The target was the CarD-like/TRCF RNAP-interacting domain-containing protein from Amedibacterium intestinale, and the sequence used may be one domain of it.

Target sequence: MPEVGDIVLYRLVVSEFYGIEKEKKNSFCKIRSLEGDGCEFKVPYENVSIHMRTIPNTNELEELLNSLKEMHLYQITRTAVDKICRPVINSFDMEEWMHLLLSLFADKKRAGREKRKFSQKEAMYYHILMQRFISIFSYVLKKDNMQIEKMLLDKLEAAT

Starting binder, a 90-residue minibinder and the first baseline: QRLDLDVDFFDIDPDGDDEATFTFQYDDDDVVRIDIHISRDGDRYQLTITMSYREGRRRPKYSMSAPLSVSEETILRRVFDIAMDAVDDR

The two are predicted to dock like this:
Amino acid sequence: MPEVGDIVLYRLVVSEFYGIEKEKKNSFCKIRSLEGDGCEFKVPYENVSIHMRTIPNTNELEELLNSLKEMHLYQITRTAVDKICRPVINSFDMEEWMHLLLSLFADKKRAGREKRKFSQKEAMYYHILMQRFISIFSYVLKKDNMQIEKMLLDKLEAAT
Amino acid sequence: QRLDLDVDFFDIDPDGDDEATFTFQYDDDDVVRIDIHISRDGDRYQLTITMSYREGRRRPKYSMSAPLSVSEETILRRVFDIAMDAVDDR
């Protein structure tokens, strides 16, 4: 559970949880973006665990990357894309995020080899997860987005 | 799910109107409308999310602010993220 002062991931945004504000019977978490856009958010306190996570450290990210070769890919049928992907996207489980990203990456490669279309919904979920990891890794490892994207693609390729 | 805008978001600028409201129609069991009110307060945009429910009025308040220098694309992206949080929290 994040605490005031923590650096957190709020959705796709690396942020600081900097305060709690009370208004009548409601409490709100005060969050500010660290991505340079100056955005600030006020989110109901009772929902904080749904939308916020502490940002991982370097060792946790390295362990996540090392786990790729042990992951068992699952199939994502076209008719089940939303059913499979949406719960993962809405979770706060980075291993599930990475597992889904790897499975989508593998399906994208398979679709190219089979001359079939990688669906618009699959592409959307792939983009969401890829952008989440680019933001997290870029912040933690202090590298630009292009460097991180190349590193992630190399790791995904090696694991498929 | 289908999103419909009732007002032109692009009318929000430093020399234009001080406020606007965007409305998203969202039809499930409980939620029928999401309104995003945007106003200018000094050198920042202030945004408030208001939800209208089918069986009664409940107004969970998500809010956001951003400097006037932020691009409209970034504002729309953040607004969409907050709207989806509000939908997920029902």

The structures here were computed, and the outcomes rest on predicted binding rather than on measured affinities.

What S63Q/M64L did, basically, was boost predicted binding, and the variant became the new baseline. Both positions lie on the binder's strand 4, which runs alongside the target strand holding E40 to P44. S63 had paired with the target's K42 through backbone hydrogen bonds alone. Q63 kept that pairing, and its side chain added a hydrogen bond and packing against K42. M64 had rested against the target's C39 and F41, and L64 did the same. The longer, polar glutamine probably suited the exposed lysine, although the two replacements were not tested apart. Elsewhere, binder P60 gained contact with the target's P44, while binder D89 lost a hydrogen bond to N47.

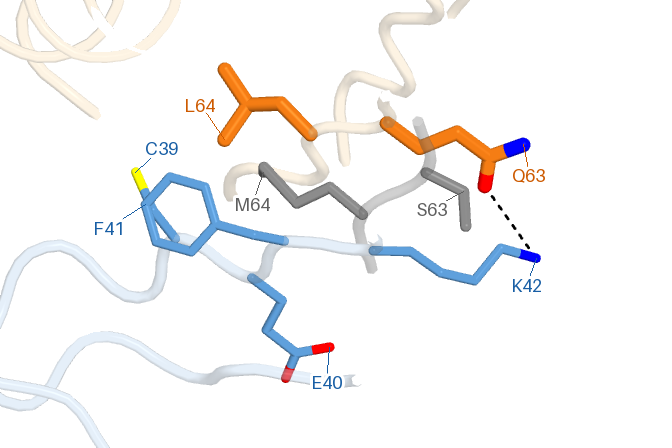
S63Q/M64L, with the old side chains in gray, the new ones in orange and the target's C39, E40, F41 and K42 in blue. Here and below, any dashes link polar atoms that lie close in one sampled model; the discussion ignores those that don't recur across predictions.

In this model, Q1M/L3F appeared to leave the binder worse at binding the target, so the baseline was kept. Both residues belong to the loop at the binder's N-terminus. Q1 had made only a marginal contact with the target's R86, which M1 did not keep, and neither L3 nor F3 held any lasting contact. The loss of so slight a touch hardly accounts for the predicted decline, and the contacts offer no better explanation.

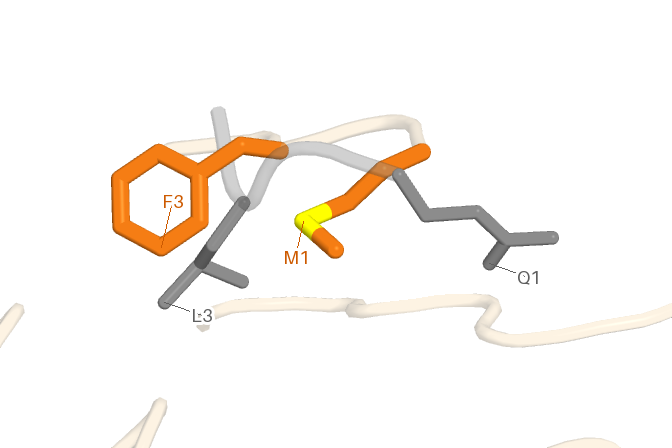
Q1M/L3F, with the old binder laid onto the new pose; no target residue is close enough to be drawn.

Seemingly, the Y62H/M84H variant's predicted affinity for the target, compared with that of the baseline, was far lower, and the variant was dropped. Y62, on strand 4, had packed against the target's V43 and P44, and M84, on helix 1, against the target's R86. With histidine at both positions, the modelled complex was too uncertain for any new contacts to be read. Histidine is smaller than tyrosine and more polar than methionine, so it may have covered these surfaces less well. Which replacement did more of the damage was not resolved.

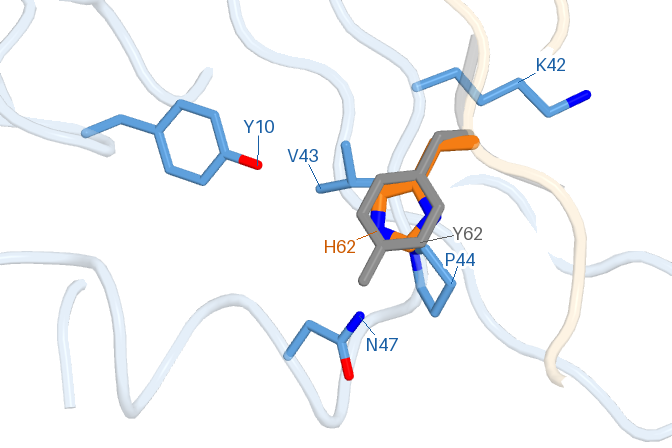
Y62H, with the target's Y10, K42, V43, P44 and N47.

Should L64K have been adopted, the target would have been held far more weakly, according to the prediction, and the baseline stood. This single replacement returned to strand 4, where L64 sat against the target's C39 and F41. No dependable placement of the binder emerged with K64. The likely reason is that a charged lysine is poorly suited to a spot where leucine had been resting on a cysteine and a phenylalanine.

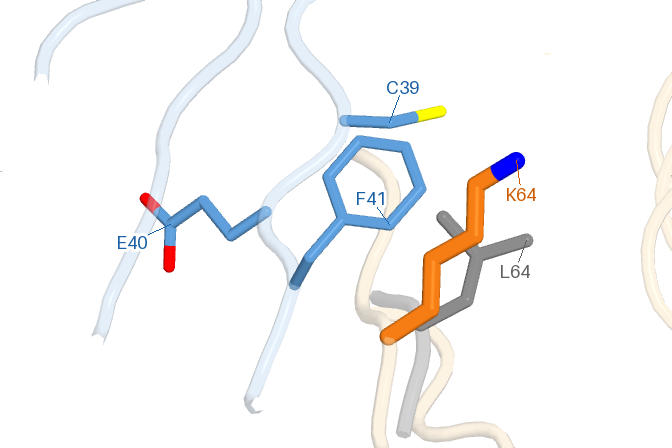
L64K, with the target's C39, E40 and F41.

Comment attached to P60A: predicted to hurt binding, and not carried forward. P60 is in the loop leading into strand 4, and in the baseline it touched the target's N26, F28 and P44. A60 kept no lasting contact with any of them. Alanine has a smaller side chain than proline, which probably left too little surface to cover that patch. As the only replacement in the variant, P60A accounts for the predicted loss by itself.

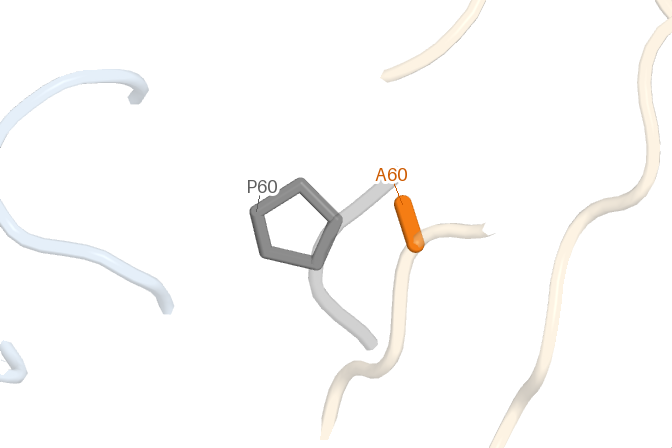
P60A, with the old binder laid onto the new pose; no target residue is close enough to be drawn.

Scoring R78Y/D85H suggested better predicted binding to the target, and this variant became the baseline. Both positions are on helix 1. R78 had packed on the target's V13, C39 and F41 while forming salt bridges with E35 and D37. Y78 kept the packing, extended it to L12, and exchanged the salt bridges for a hydrogen bond to D37. D85 had bonded to the target's Y10 and H51 and formed a salt bridge with R11; H85 bonded to R11 and H51 and also packed on I50. An aromatic side chain with one polar group plausibly suits a largely greasy patch with an acid at its edge. The contributions of the two replacements were not separated. Around them, binder Y26 gained contact with the target's R86, Y62 with H51, and P67 with C39, while D88 lost its salt bridge with R11.

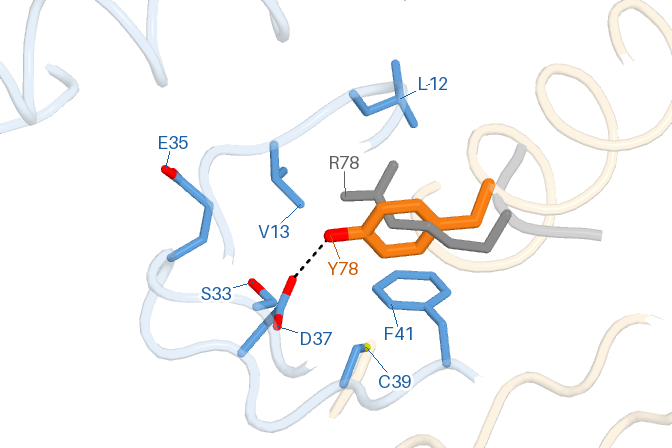
R78Y, with the target's L12, V13, S33, E35, D37, C39 and F41.

What D6T/H85D did, basically, was reduce predicted binding, so H85 and D6 both stayed in the baseline. D6, in the N-terminal loop, had no lasting contact with the target, and T6 had none either. At position 85 the return to aspartate restored the salt bridge with the target's R11 and kept a hydrogen bond to H51, but the contact with I50 was lost. Binder V70 also came away from the target's D37 and C39. Histidine's larger ring may have served the site better than a small acid, but the accompanying change at position 6 leaves that open.

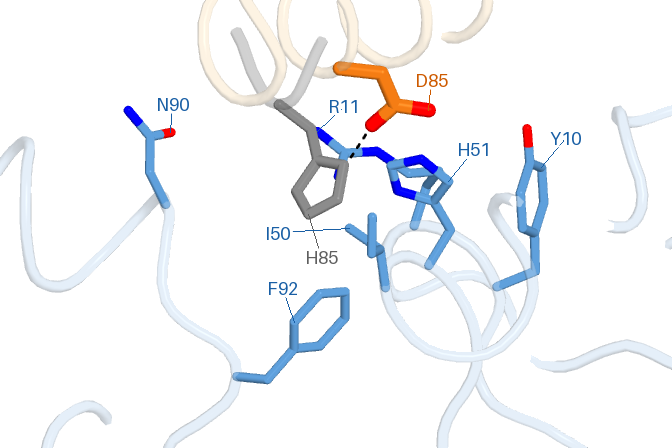
H85D, with the target's Y10, R11, I50, H51, N90 and F92.

In this model, D6E appeared to leave the binder worse at binding the target, and the baseline was unchanged. Tested alone, the replacement kept the negative charge and only lengthened the side chain, and neither D6 nor E6 had a lasting contact with the target. Changes appeared further away: binder Y26 lost the target's R86, P67 lost C39 and F80 lost Y125, while Y78 gained packing on D37 and M84 on M124. The contacts at position 6 itself do not explain the result.

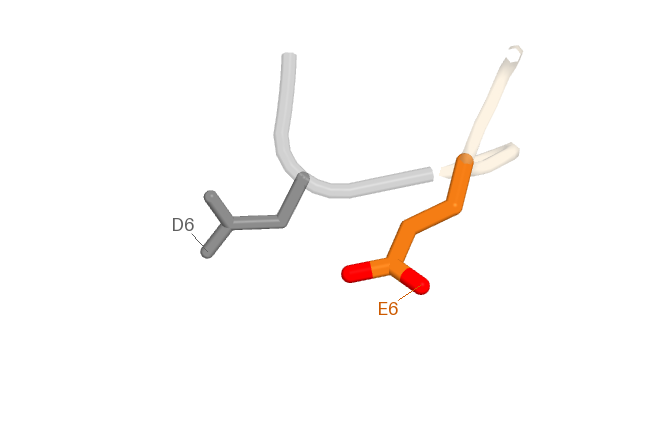
D6E, with the old binder laid onto the new pose; no target residue is close enough to be drawn.

Seemingly, the D6T/Y78R variant's predicted affinity for the target, compared with that of the baseline, was far lower, and it was not kept. T6 again touched nothing on the target. On helix 1, R78 recovered the salt bridges with the target's E35 and D37 but packed only on V13, where Y78 had also covered L12, C39 and F41. The binder shifted as a whole, and Y62 lost its packing on the target's V43 and P44. The restored charge pairs may not have made up for the lost greasy contact, though the change at position 6 could have contributed.

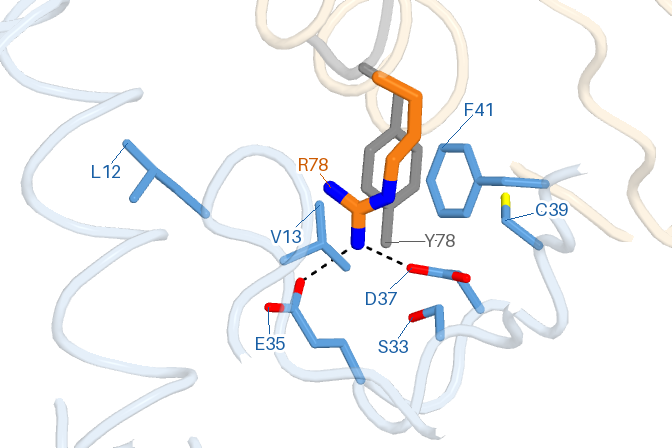
Y78R, with the target's L12, V13, S33, E35, D37, C39 and F41.

Should Y78E have been adopted, the target would have been held far more weakly, according to the prediction, and Y78 remained. This replacement stood alone. Y78 had packed on the target's L12, V13, C39 and F41 and hydrogen-bonded to D37. With E78, the model gave no reliable position for the binder. A glutamate would bring a negative charge close to the target's own acid, D37, and give up the aromatic ring, and either could plausibly account for the predicted drop.

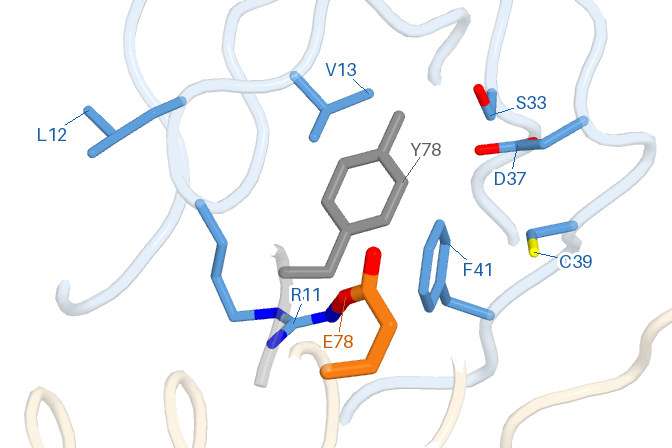
Y78E, with the target's R11, L12, V13, S33, D37, C39 and F41.

Comment attached to F22Q/H85D: predicted to hurt binding, and the baseline was retained. F22 lies on strand 1 and, like Q22, made no lasting contact with the target. D85 formed a salt bridge with the target's R11, bonded to Y10 and packed on Y10, R11 and H51, but gave up I50. The pose moved, with binder Y26 leaving the target's R86 and R77 leaving H127. A fair set of local contacts at position 85 therefore did not prevent the predicted loss, and the two replacements cannot be told apart.

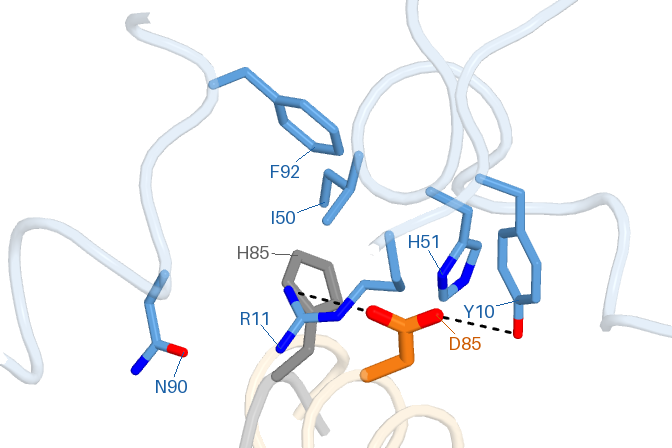
H85D, with the target's Y10, R11, I50, H51, N90 and F92.

Scoring D4Y/S65P suggested far poorer predicted binding to the target, and neither replacement was kept. D4, in the N-terminal loop, had no lasting contact with the target. S65, on strand 4, was paired with the target's E40, backbone to backbone. The resulting model was too uncertain to show what Y4 or P65 did. Proline lacks the backbone N–H that other residues have, so P65 probably disturbed the strand pairing, but a share of the loss may belong to D4Y.

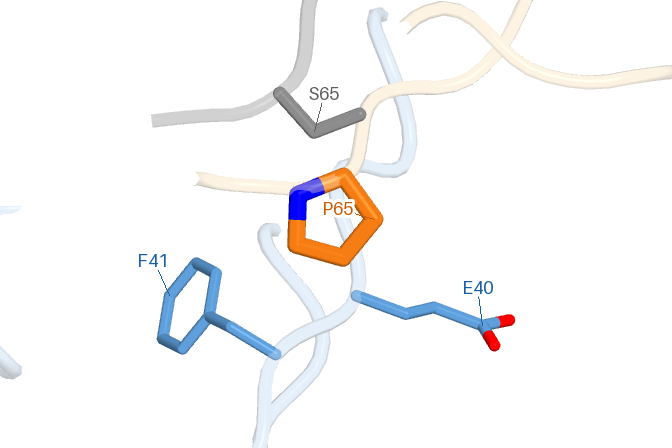
S65P, with the target's E40 and F41.

What Q1N/H85D did, basically, was reduce predicted binding, and the baseline stayed in place. Neither Q1 nor N1 held a lasting contact with the target. D85 bonded to the target's Y10 and H51 and packed on R11 and H51, again without I50. The pose shifted; binder Y62 gained a hydrogen bond to the target's N47 but lost its packing on H51, and Y26 came away from R86. This result is compatible with a preference for histidine at position 85, but here too another replacement was present.

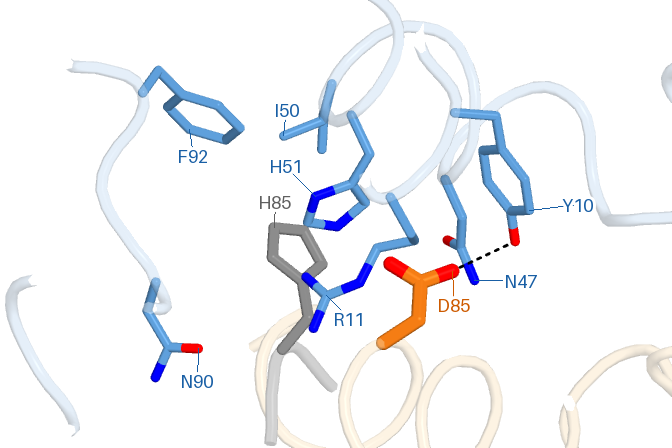
H85D, with the target's Y10, R11, N47, I50, H51, N90 and F92.

In this model, D28E/R58H appeared to leave the binder no better or worse at binding the target, and the baseline was not changed. Both residues are in loops. D28 had no lasting contact with the target, nor did E28. R58 had formed a salt bridge with the target's E46, and H58 replaced it with a hydrogen bond to the same residue. Histidine is polar enough to keep a partner in E46, which may be why so little changed.

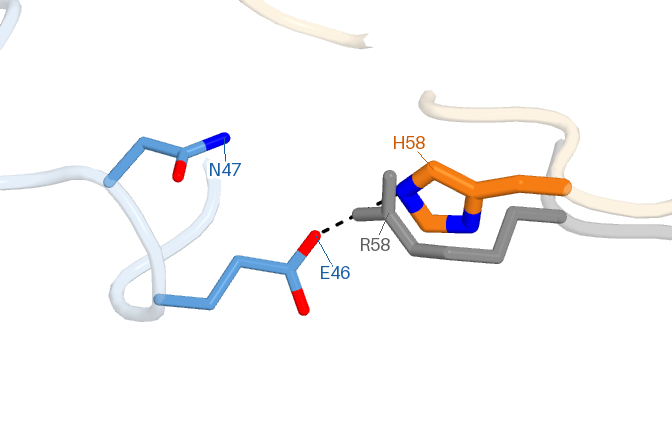
R58H, with the target's E46 and N47.

Seemingly, the V70F/I82S variant's predicted affinity for the target, compared with that of the baseline, was far lower, and the variant was set aside. V70, in the loop before helix 1, had packed on the target's D37 and C39. I82, on the helix, had only grazed the target's Y10. No trustworthy arrangement was modelled for F70 or S82. The bulkier phenylalanine may have crowded its site, and serine is far less greasy than isoleucine, but the variant does not show which mattered.

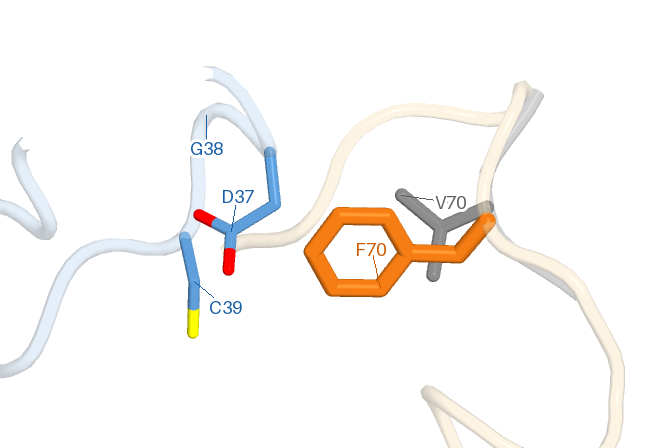
V70F, with the target's D37, G38 and C39.

Should D4K have been adopted, the target would have been held more weakly, according to the prediction, so D4 was kept. This single replacement reversed the charge in the N-terminal loop. D4 had no lasting contact with the target, and K4 managed only a fleeting one with Q120. Binder P67 and V70 both lost the target's C39, and F80 lost Y125, while R77 gained L12. Why a change at position 4 should accompany those losses is not clear from the contacts.

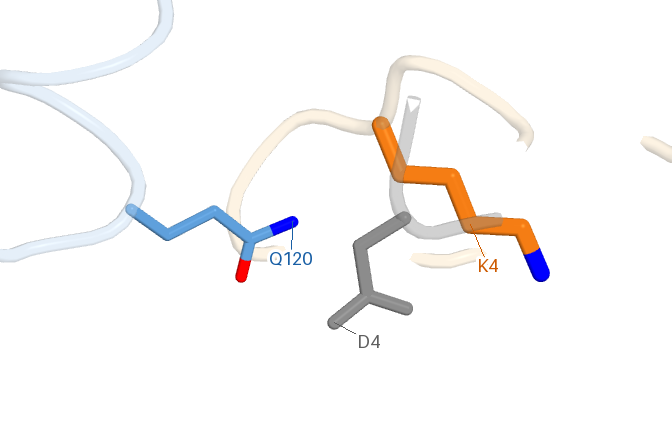
D4K, with the old binder laid onto the new pose and the target's Q120.

Comment attached to T74K: predicted to help binding, and adopted as the baseline. T74, on helix 1, had made only a faint contact with the target's D37. K74 formed a salt bridge with it. The positive charge opposite an acid is the likely source of the gain, and no other replacement was present to share the credit.

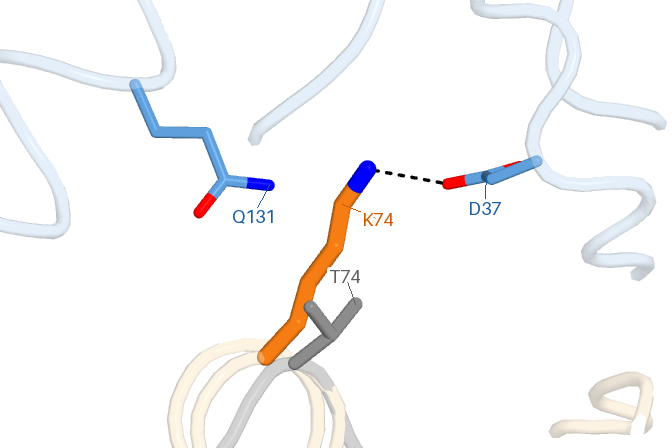
T74K, with the target's D37 and Q131.

That variant was the best design overall, combining S63Q, M64L, T74K, R78Y and D85H, and its predicted binding was far better than that of the starting binder.

Final binder sequence: QRLDLDVDFFDIDPDGDDEATFTFQYDDDDVVRIDIHISRDGDRYQLTITMSYREGRRRPKYQLSAPLSVSEEKILRYVFDIAMHAVDDR

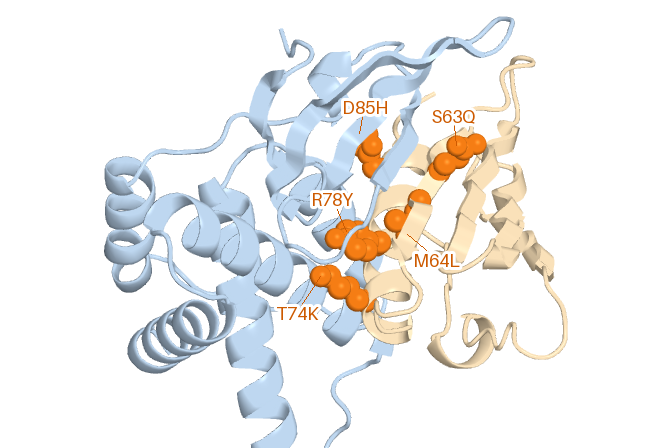
The whole final complex, with the target in pale blue, the binder in pale orange and the side chains that differ from the start as orange spheres.

Taken together, the predictions favored a binder that laid strand 4 along the target's E40 to P44 and set helix 1 across the neighboring surface. On the strand, position 64 called for a greasy side chain against C39 and F41, and lysine there was strongly disfavored. Glutamine at 63 offered K42 a polar partner, although it arrived together with M64L. Position 65 needed free backbone pairing with E40, which makes proline a poor prospect, and tyrosine at 62 appeared worth keeping against V43 and P44; both of those cautions come from paired replacements. Proline at 60 was favored over alanine on clearer evidence.

On the helix, position 78 favored tyrosine, which covered L12, V13, C39 and F41 while bonding to D37. Glutamate there was strongly disfavored by itself, and arginine fared badly alongside D6T. Lysine at 74 supplied the positive charge that D37 appeared to want. Histidine at 85 was preferred over aspartate in every comparison, but never in isolation. Position 58 seemed tolerant, since arginine and histidine both engaged E46. The small, greasy V70 and the greasy I82 are best left alone until they are tested separately. Finally, distance from the target was no guarantee of freedom: D4K and D6E each lowered predicted binding without a clear explanation in the contacts, so the predictions favored keeping both aspartates.